Researcher: The target is MLP-like protein 168 from Arabidopsis thaliana.

Target sequence: MVEAEVEVDVEIKSTADKFFMFSRRSQHASKATRYVQGCDLLEGEWGEVGSILLWKLTVDGEPKVSKDMIEAIDMKMNMIQWRVLEGPLKEEYNIFSKTMKVSPKQGGSGSVVKWNLKYERIDEKVAHLERLLQFFVECVNEIDQYLLSEG

Starting minibinder: MSATDDNRLYVSDALDPDGDDYAVAEYDEDTEELTVTGRGIPLSDVDASFTRDGDDLTLTLRAPYRTNGRAAVLRYRYRRR

Co-folded model of the target and the binder:
Amino acid sequence: MVEAEVEVDVEIKSTADKFFMFSRRSQHASKATRYVQGCDLLEGEWGEVGSILLWKLTVDGEPKVSKDMIEAIDMKMNMIQWRVLEGPLKEEYNIFSKTMKVSPKQGGSGSVVKWNLKYERIDEKVAHLERLLQFFVECVNEIDQYLLSEG
Amino acid sequence: MSATDDNRLYVSDALDPDGDDYAVAEYDEDTEELTVTGRGIPLSDVDASFTRDGDDLTLTLRAPYRTNGRAAVLRYRYRRR
């Protein structure tokens, strides 16, 4: 099986802490981007390790759901790692990690959001996850615009 | 391998939300050539590499992604063992 790592760095204007805290406590994600219809807390507490979330997304104009658990949070590094528990990705991939990290830009204002996935395909005929990174880029950009509009 | 032909590794990426622009990196194990092709981007802005460590093959594609004038950089690393 092929082991793959796909990653994107997105420059944003919001501070790292502001973007990170909005992403960590994700109950308002649908206010910030048209690609998220909602995020429901199924177990635990918002933004805490072990909590289980149901993401309601729009992918190519179609509703999709994903059940994720927050597996790890590093508050010093502004990093969150999720484990995908259920959803379309579990049918075709073994997802080893799905991680977001937000860092201040060096020598300037603004931040960089990094999304990273490490996975393997169950079958060599399955397409790689390149298009998923583009979905994350669009979400990050819309969230940044939302956060800037609030002030 | 994600290639349709034997002995090829390939990765492609759309460079914009509509998917009209793209970059492709391909390594042909028979000819030992790494090629990059694309649409809508100077190829000098695309970085690709291939490395071999025994049976482990790694193809990397790094390209800018364009949305609303903001910069993003996509990176893909694929291994075959």

Modeller: All structures and effects on binding here are a prediction model's estimates, not measurements.

Researcher: Round 1 makes L9V, R70N and Y78K in the binder. L9 has no steady contact, R70 forms a salt bridge with target D144, and Y78 lies against target A4 and H128 and hydrogen-bonds to E130. Help, hindrance or neither?

Modeller: A large predicted hindrance. No reliable bound arrangement emerges, so there are no new contacts to interpret, and no single change can be blamed.

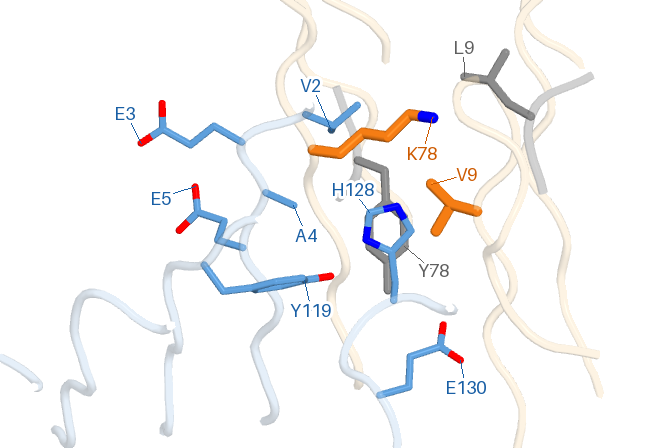
Y78K and L9V with target A4, H128 and E130, showing old side chains in gray, new ones in orange and target residues in blue. Only one of the repeated predictions is pictured each time, with dashes for its possible hydrogen bonds; the text follows the consensus of the predictions, so the two can differ.

Researcher: Round 2 tries V73H, Y76M and R79Q in binder strand 6. V73 and R79 pair backbones with target D9 and E3, while Y76 touches target V6, E130 and L133. Stronger or weaker?

Modeller: Neither; predicted binding is comparable. Both pairings survive, and M76 keeps only target V6. Backbone hydrogen bonds can accommodate many side chains, which may explain the tolerance.

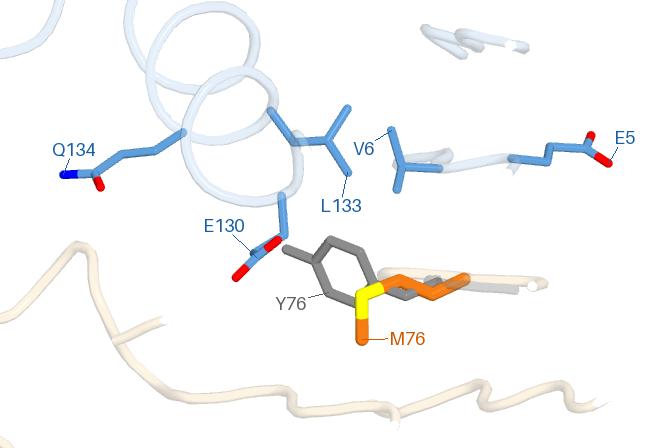
Y76M with target V6, E130 and L133.

Researcher: Round 3 brings S2D, A72S and L74K. Loop residue S2 has no steady partner, A72 touches target V10 and V137, and L74 touches target V8 and L133. How would you characterise the effect?

Modeller: Neutral, as modelled. Binder D2 and S72 only graze the target. K74 keeps leucine's contacts and hydrogen-bonds to target Q134, so its hydrocarbon stem may stand in for leucine.

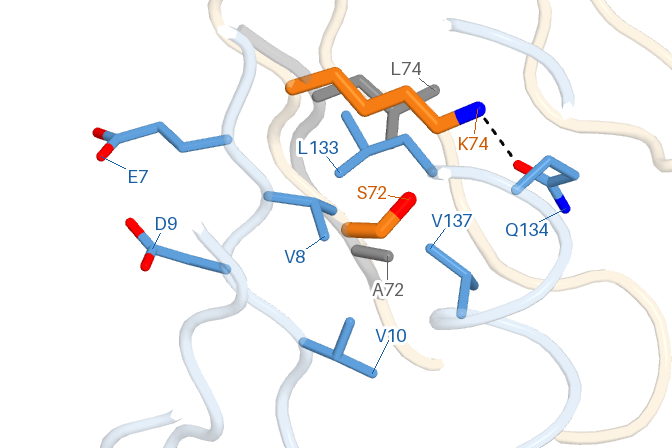
L74K and A72S with target V8, V10, L133, Q134 and V137.

Researcher: Suppose round 4 introduces R70Y, R77H and Y78T. R70 bridges to target D144, R77 holds target E5 by backbone and salt bridge, and Y78 meets target A4, H128 and E130. What happens?

Modeller: Predicted binding probably weakens, so we keep the starting design. The binder sits differently: Y70 meets target V8, V10 and V137, H77 pairs with target E3, and T78 has no steady contact. The strand seems to have slipped out of register.

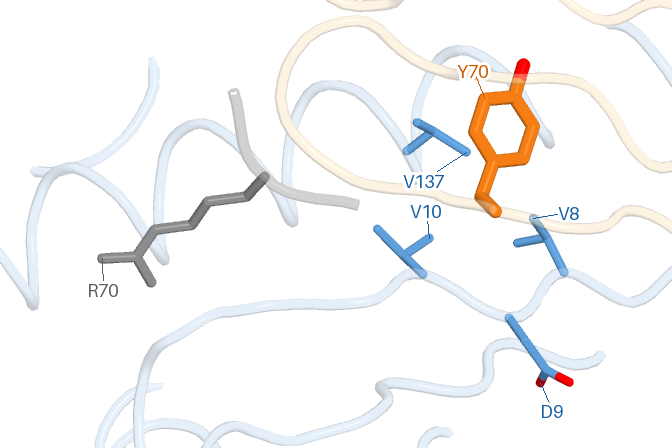
R70Y with target V8, V10 and V137, the old binder overlaid on the new pose.

Researcher: Round 5 makes L74P, Y76L and Y78V. The old residues cover target V8 and L133; V6, E130 and L133; and A4, H128 and E130, respectively. How does it stack up?

Modeller: Far ahead in the prediction, and it becomes the working design. P74 rests on target V8, L76 meets target V6 and E130, and V78 makes only glancing contacts. Binder A14 gains packing against target Q134. Smaller nonpolar side chains may seat the strand better, though no change is isolated.

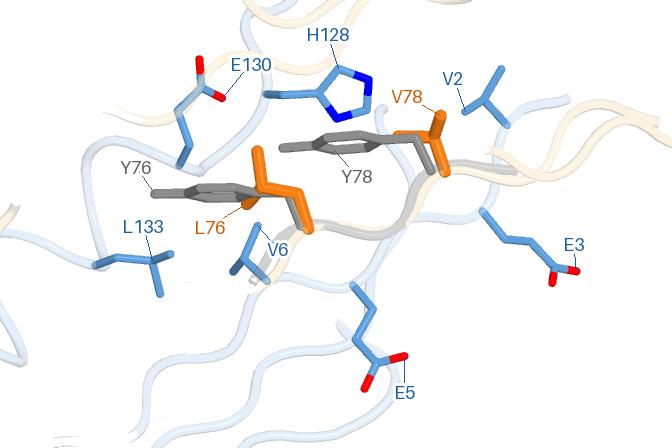
Y78V and Y76L with target V6, H128, E130 and L133.

Researcher: Round 6 is S12T, in strand 1, where serine hydrogen-bonds to target Q134. A stronger or weaker candidate?

Modeller: Far weaker, the prediction suggests. T12 presses against target Q134 and bonds to it through the binder backbone, while binder A14 loses its packing there. The added methyl group may disturb the fit in this setting.

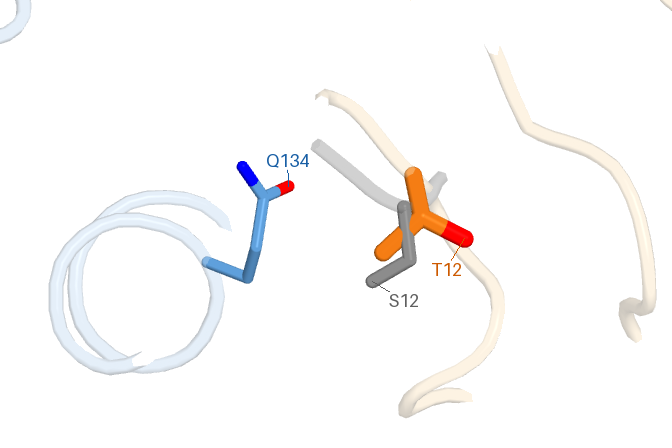
S12T with target Q134, the old binder overlaid on the new pose.

Researcher: Round 7 combines A71P, V73T and P74R. A71 and V73 pair backbones with target E11 and D9, and P74 touches target V8. What is your verdict?

Modeller: A predicted hindrance. Both pairings persist, but R74 trades target V8 for a salt bridge with E130. Binder A14 and A72 lose their packing against target Q134 and V137, which may outweigh the new charge pair.

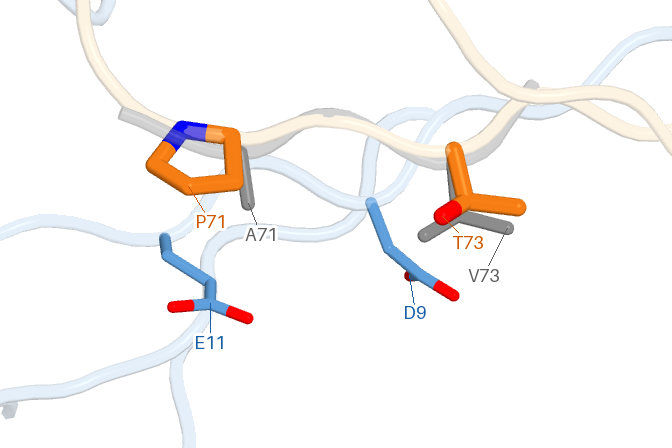
A71P and V73T with target D9 and E11.

Researcher: Round 8 takes A71P alone, replacing an alanine that pairs with and leans against target E11. Stronger or weaker?

Modeller: Much weaker, as computed. P71 still touches target E11, but the backbone bond goes, as does the same A14 and A72 packing. Proline lacks an amide hydrogen and may strain the pairing, although the bond's survival in round 7 makes that a partial explanation.

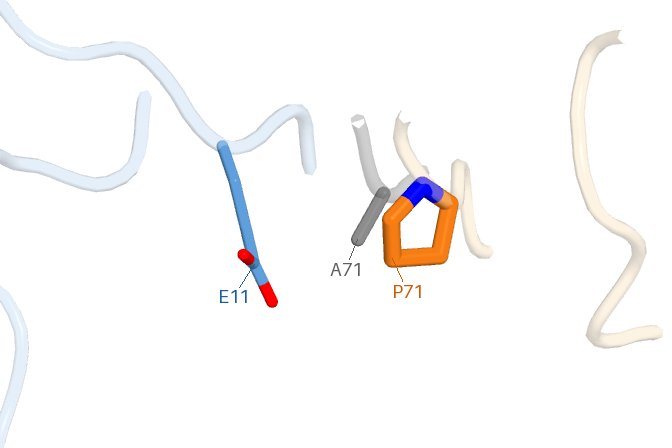
A71P with target E11.

Researcher: Round 9 makes T4N, A14S and L15N. Loop residue T4 contacts target H128 and E130, A14 sits against target Q134 and V137, and L15 brushes target V137 and N141. What is the effect?

Modeller: Strongly unfavourable for predicted binding. N4 bonds to the target backbone from K125 to A127, S14 moves to target E138, and N15 remains peripheral. Binder A72 also loses target V137, so the new polar contacts may be poor compensation for nonpolar ones.

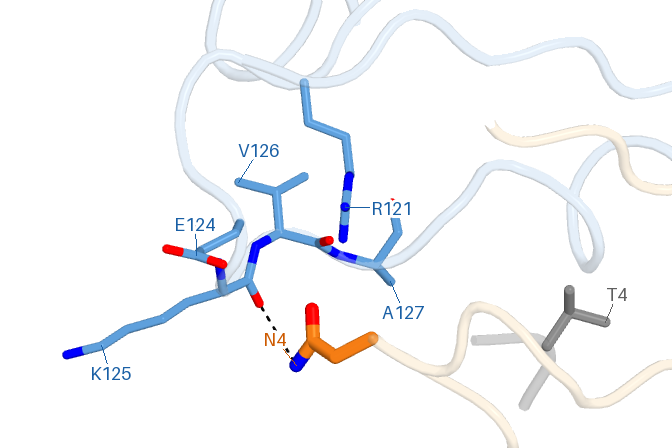
T4N with target K125, V126 and A127, the old binder overlaid on the new pose.

Researcher: Suppose round 10 introduces D6V, R77N and V78H. Loop residue D6 forms a salt bridge with target R121, R77 pairs with target E5, and V78 skims target V2 to A4 and H128. What happens?

Modeller: Binding is expected to weaken sharply. The binder finds no dependable placement, so contacts cannot explain the loss.

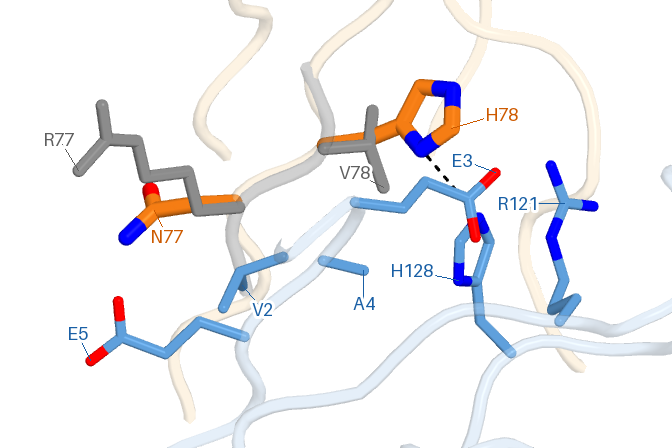
V78H and R77N with target A4, E5 and H128.

Researcher: Round 11 tries S12T, D13L and N68T. S12 hydrogen-bonds to target Q134, while its neighbour D13 and loop residue N68 lack steady contacts. How does it compare with the working design?

Modeller: Ahead in predicted binding, and all three changes carry forward. The binder shifts: L13 settles against target E130, T12 brushes it, and T68 stays free. Since S12T alone did badly, its effect appears to depend on its companions. Replacing aspartate near an acidic target residue may help, but D13L is not isolated.

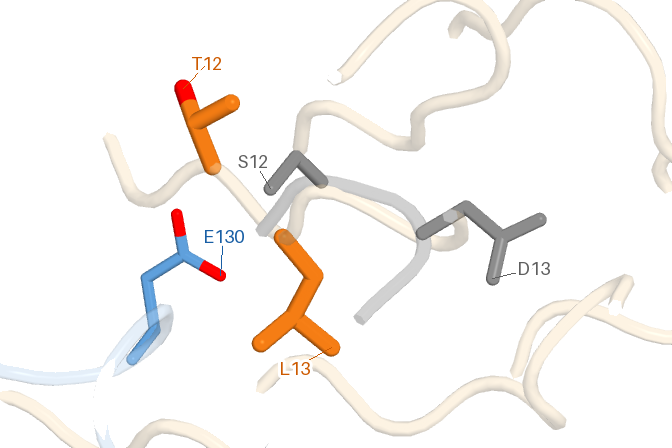
S12T and D13L with target E130, the old binder overlaid on the new pose.

Researcher: Round 12 is T12H, where threonine only grazes target E130. A stronger or weaker candidate?

Modeller: Neither; the predictions look equivalent, and T12 stays. H12 also just grazes E130, suggesting that this position matters little in the current arrangement.

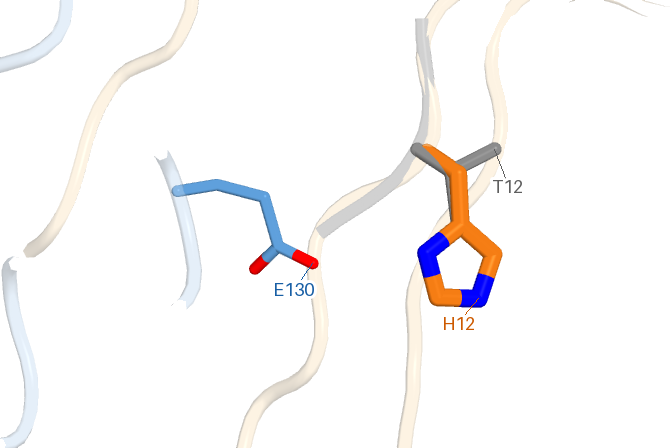
T12H with target E130.

Researcher: Round 13 is R77H. Arginine meets target E5 through backbone pairing, packing and a salt bridge. Help or hindrance?

Modeller: A slight predicted help, and this becomes the working design. H77 keeps everything but the salt bridge. The binder shifts, bringing L13 against target V137, A14 against target Q134 and R62 into a salt bridge with target E11. The gain may come from that repositioning.

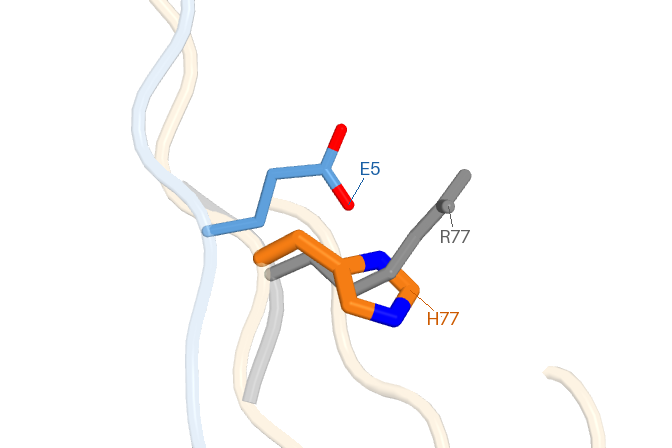
R77H with target E5.

Researcher: Round 14 makes V73T, P74Y and H77R. V73 and H77 pair with target D9 and E5, and P74 rests on target V8. Stronger or weaker?

Modeller: Weaker, as modelled. Both pairings hold, R77 regains its salt bridge, and Y74 reaches beyond target V8 to L133, Q134 and V137. However, binder L13 loses target V137 and A14 loses its bond to target Q134. The bulky ring may displace strand 1.

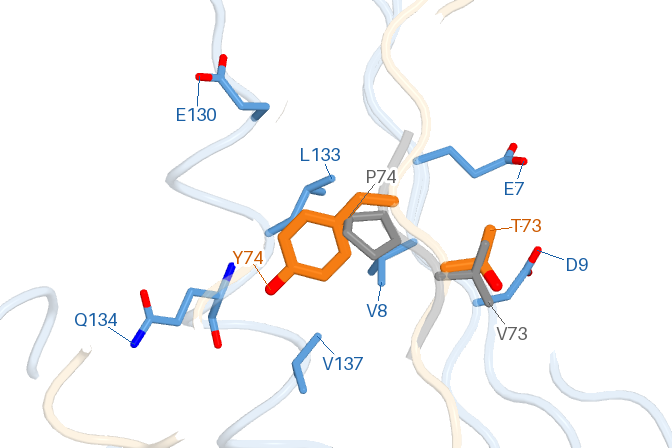
P74Y and V73T with target V8, D9, L133, Q134 and V137.

Researcher: Round 15 combines D6E, A71P and H77R. D6 now has no steady contact, while A71 and H77 pair with target E11 and E5. How would you characterise it?

Modeller: Neutral in the prediction, so nothing carries forward. Binder E6 stays free, P71 keeps its backbone bond, and R77 adds a salt bridge to target E5. The binder shifts, which perhaps accommodates proline better than in round 8.

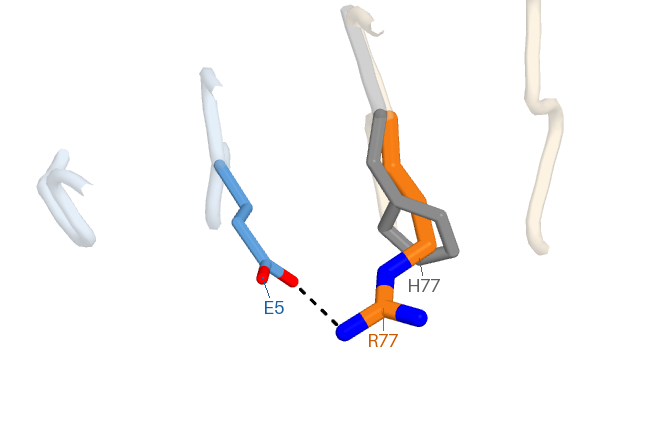
H77R with target E5.

Researcher: Suppose round 16 introduces A14S, A71L and H77R. A14 touches target Q134 and bonds to it through the backbone; A71 and H77 pair with target E11 and E5. What happens?

Modeller: Binding is predicted to weaken. Both pairings remain, and S14 bonds to target E130, R131 and Q134. But the binder shifts, its L13 and Y65 leave target V137, and its R62 loses target E11. As in round 9, extra hydrogen bonds may not repay lost nonpolar contact.

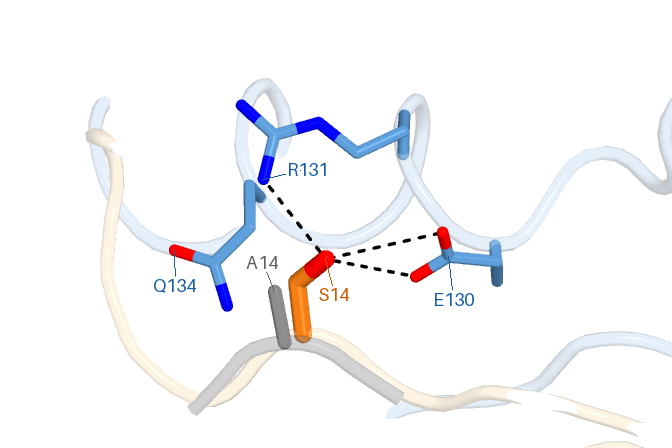
A14S with target E130, R131 and Q134, the old binder overlaid on the new pose.

Researcher: Round 17 tries T68V, V73P and V78Y. T68 skims target N141 and Q145, V73 pairs with target D9, and V78 lies against target H128. Where does it stand?

Modeller: Far behind in predicted binding, with no trustworthy bound arrangement. Proline could interrupt the strand pairing and tyrosine could crowd target H128, but there are no contacts to confirm either idea.

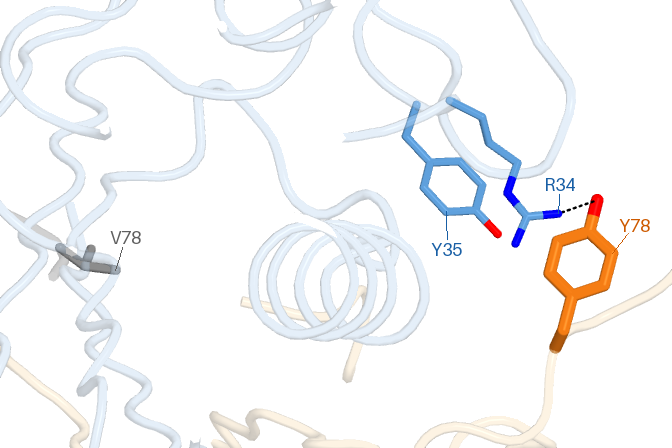
V78Y with target R34 and Y35, the old binder overlaid on the new pose.

Researcher: Round 18 is Y10T, in strand 1, where tyrosine lightly touches target E130. A stronger or weaker candidate?

Modeller: Neither; it is computed to be about equivalent, so Y10 stays. T10 makes the same faint contact, suggesting the ring contributes little. Binder R62 loses its salt bridge to target E11 without evident cost.

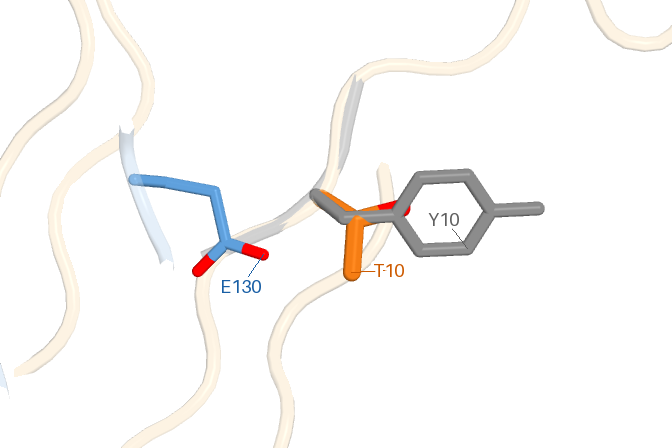
Y10T with target E130.

Researcher: Which design ranks best overall?

Modeller: The working design from round 13, carrying S12T, D13L, N68T, L74P, Y76L, R77H and Y78V. It is predicted to bind far better than the start, with a confidently modelled interface.

Final sequence: MSATDDNRLYVTLALDPDGDDYAVAEYDEDTEELTVTGRGIPLSDVDASFTRDGDDLTLTLRAPYRTTGRAAVPRLHVRRR

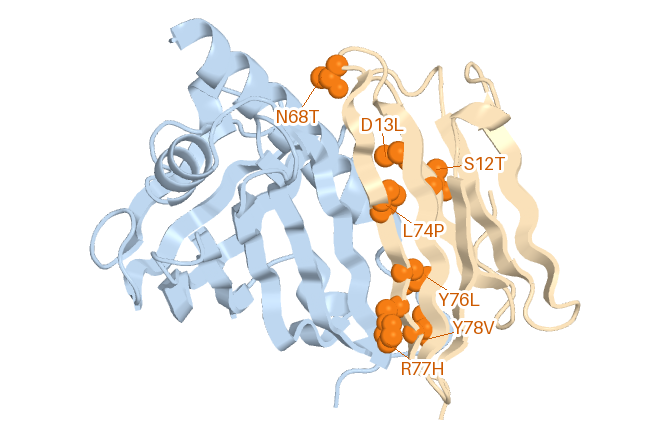
The final complex, with the target pale blue, the binder pale orange and side chains that differ from the start as orange spheres.

Researcher: What does this target want from a binder?

Modeller: The predictions favour a strand that extends the target's sheet, with binder positions 71, 73, 75, 77 and 79 pairing backbones with target E11, D9, E7, E5 and E3. Binder R75 complements that acidic row through salt bridges to target E7 and D9, though it is never varied. Not every bridge is needed: histidine slightly beats arginine at 77.

Between those positions, compact nonpolar side chains are favoured as a set: A72 against target V137, P74 against target V8, and L76 and V78 against target H128. Binder L13, A14 and Y65 add nonpolar and aromatic cover for the target helix from Q134 to N141.

The predictions argue for caution with proline at binder position 71, which is tolerated in only one combination. Proline at 73, serine at 14, arginine or tyrosine at 74, and polar or bulky residues at 78 all appear in poorer designs, though only alongside other changes. Keeping the strand in register and target V137 covered seems to matter more than adding polar contacts.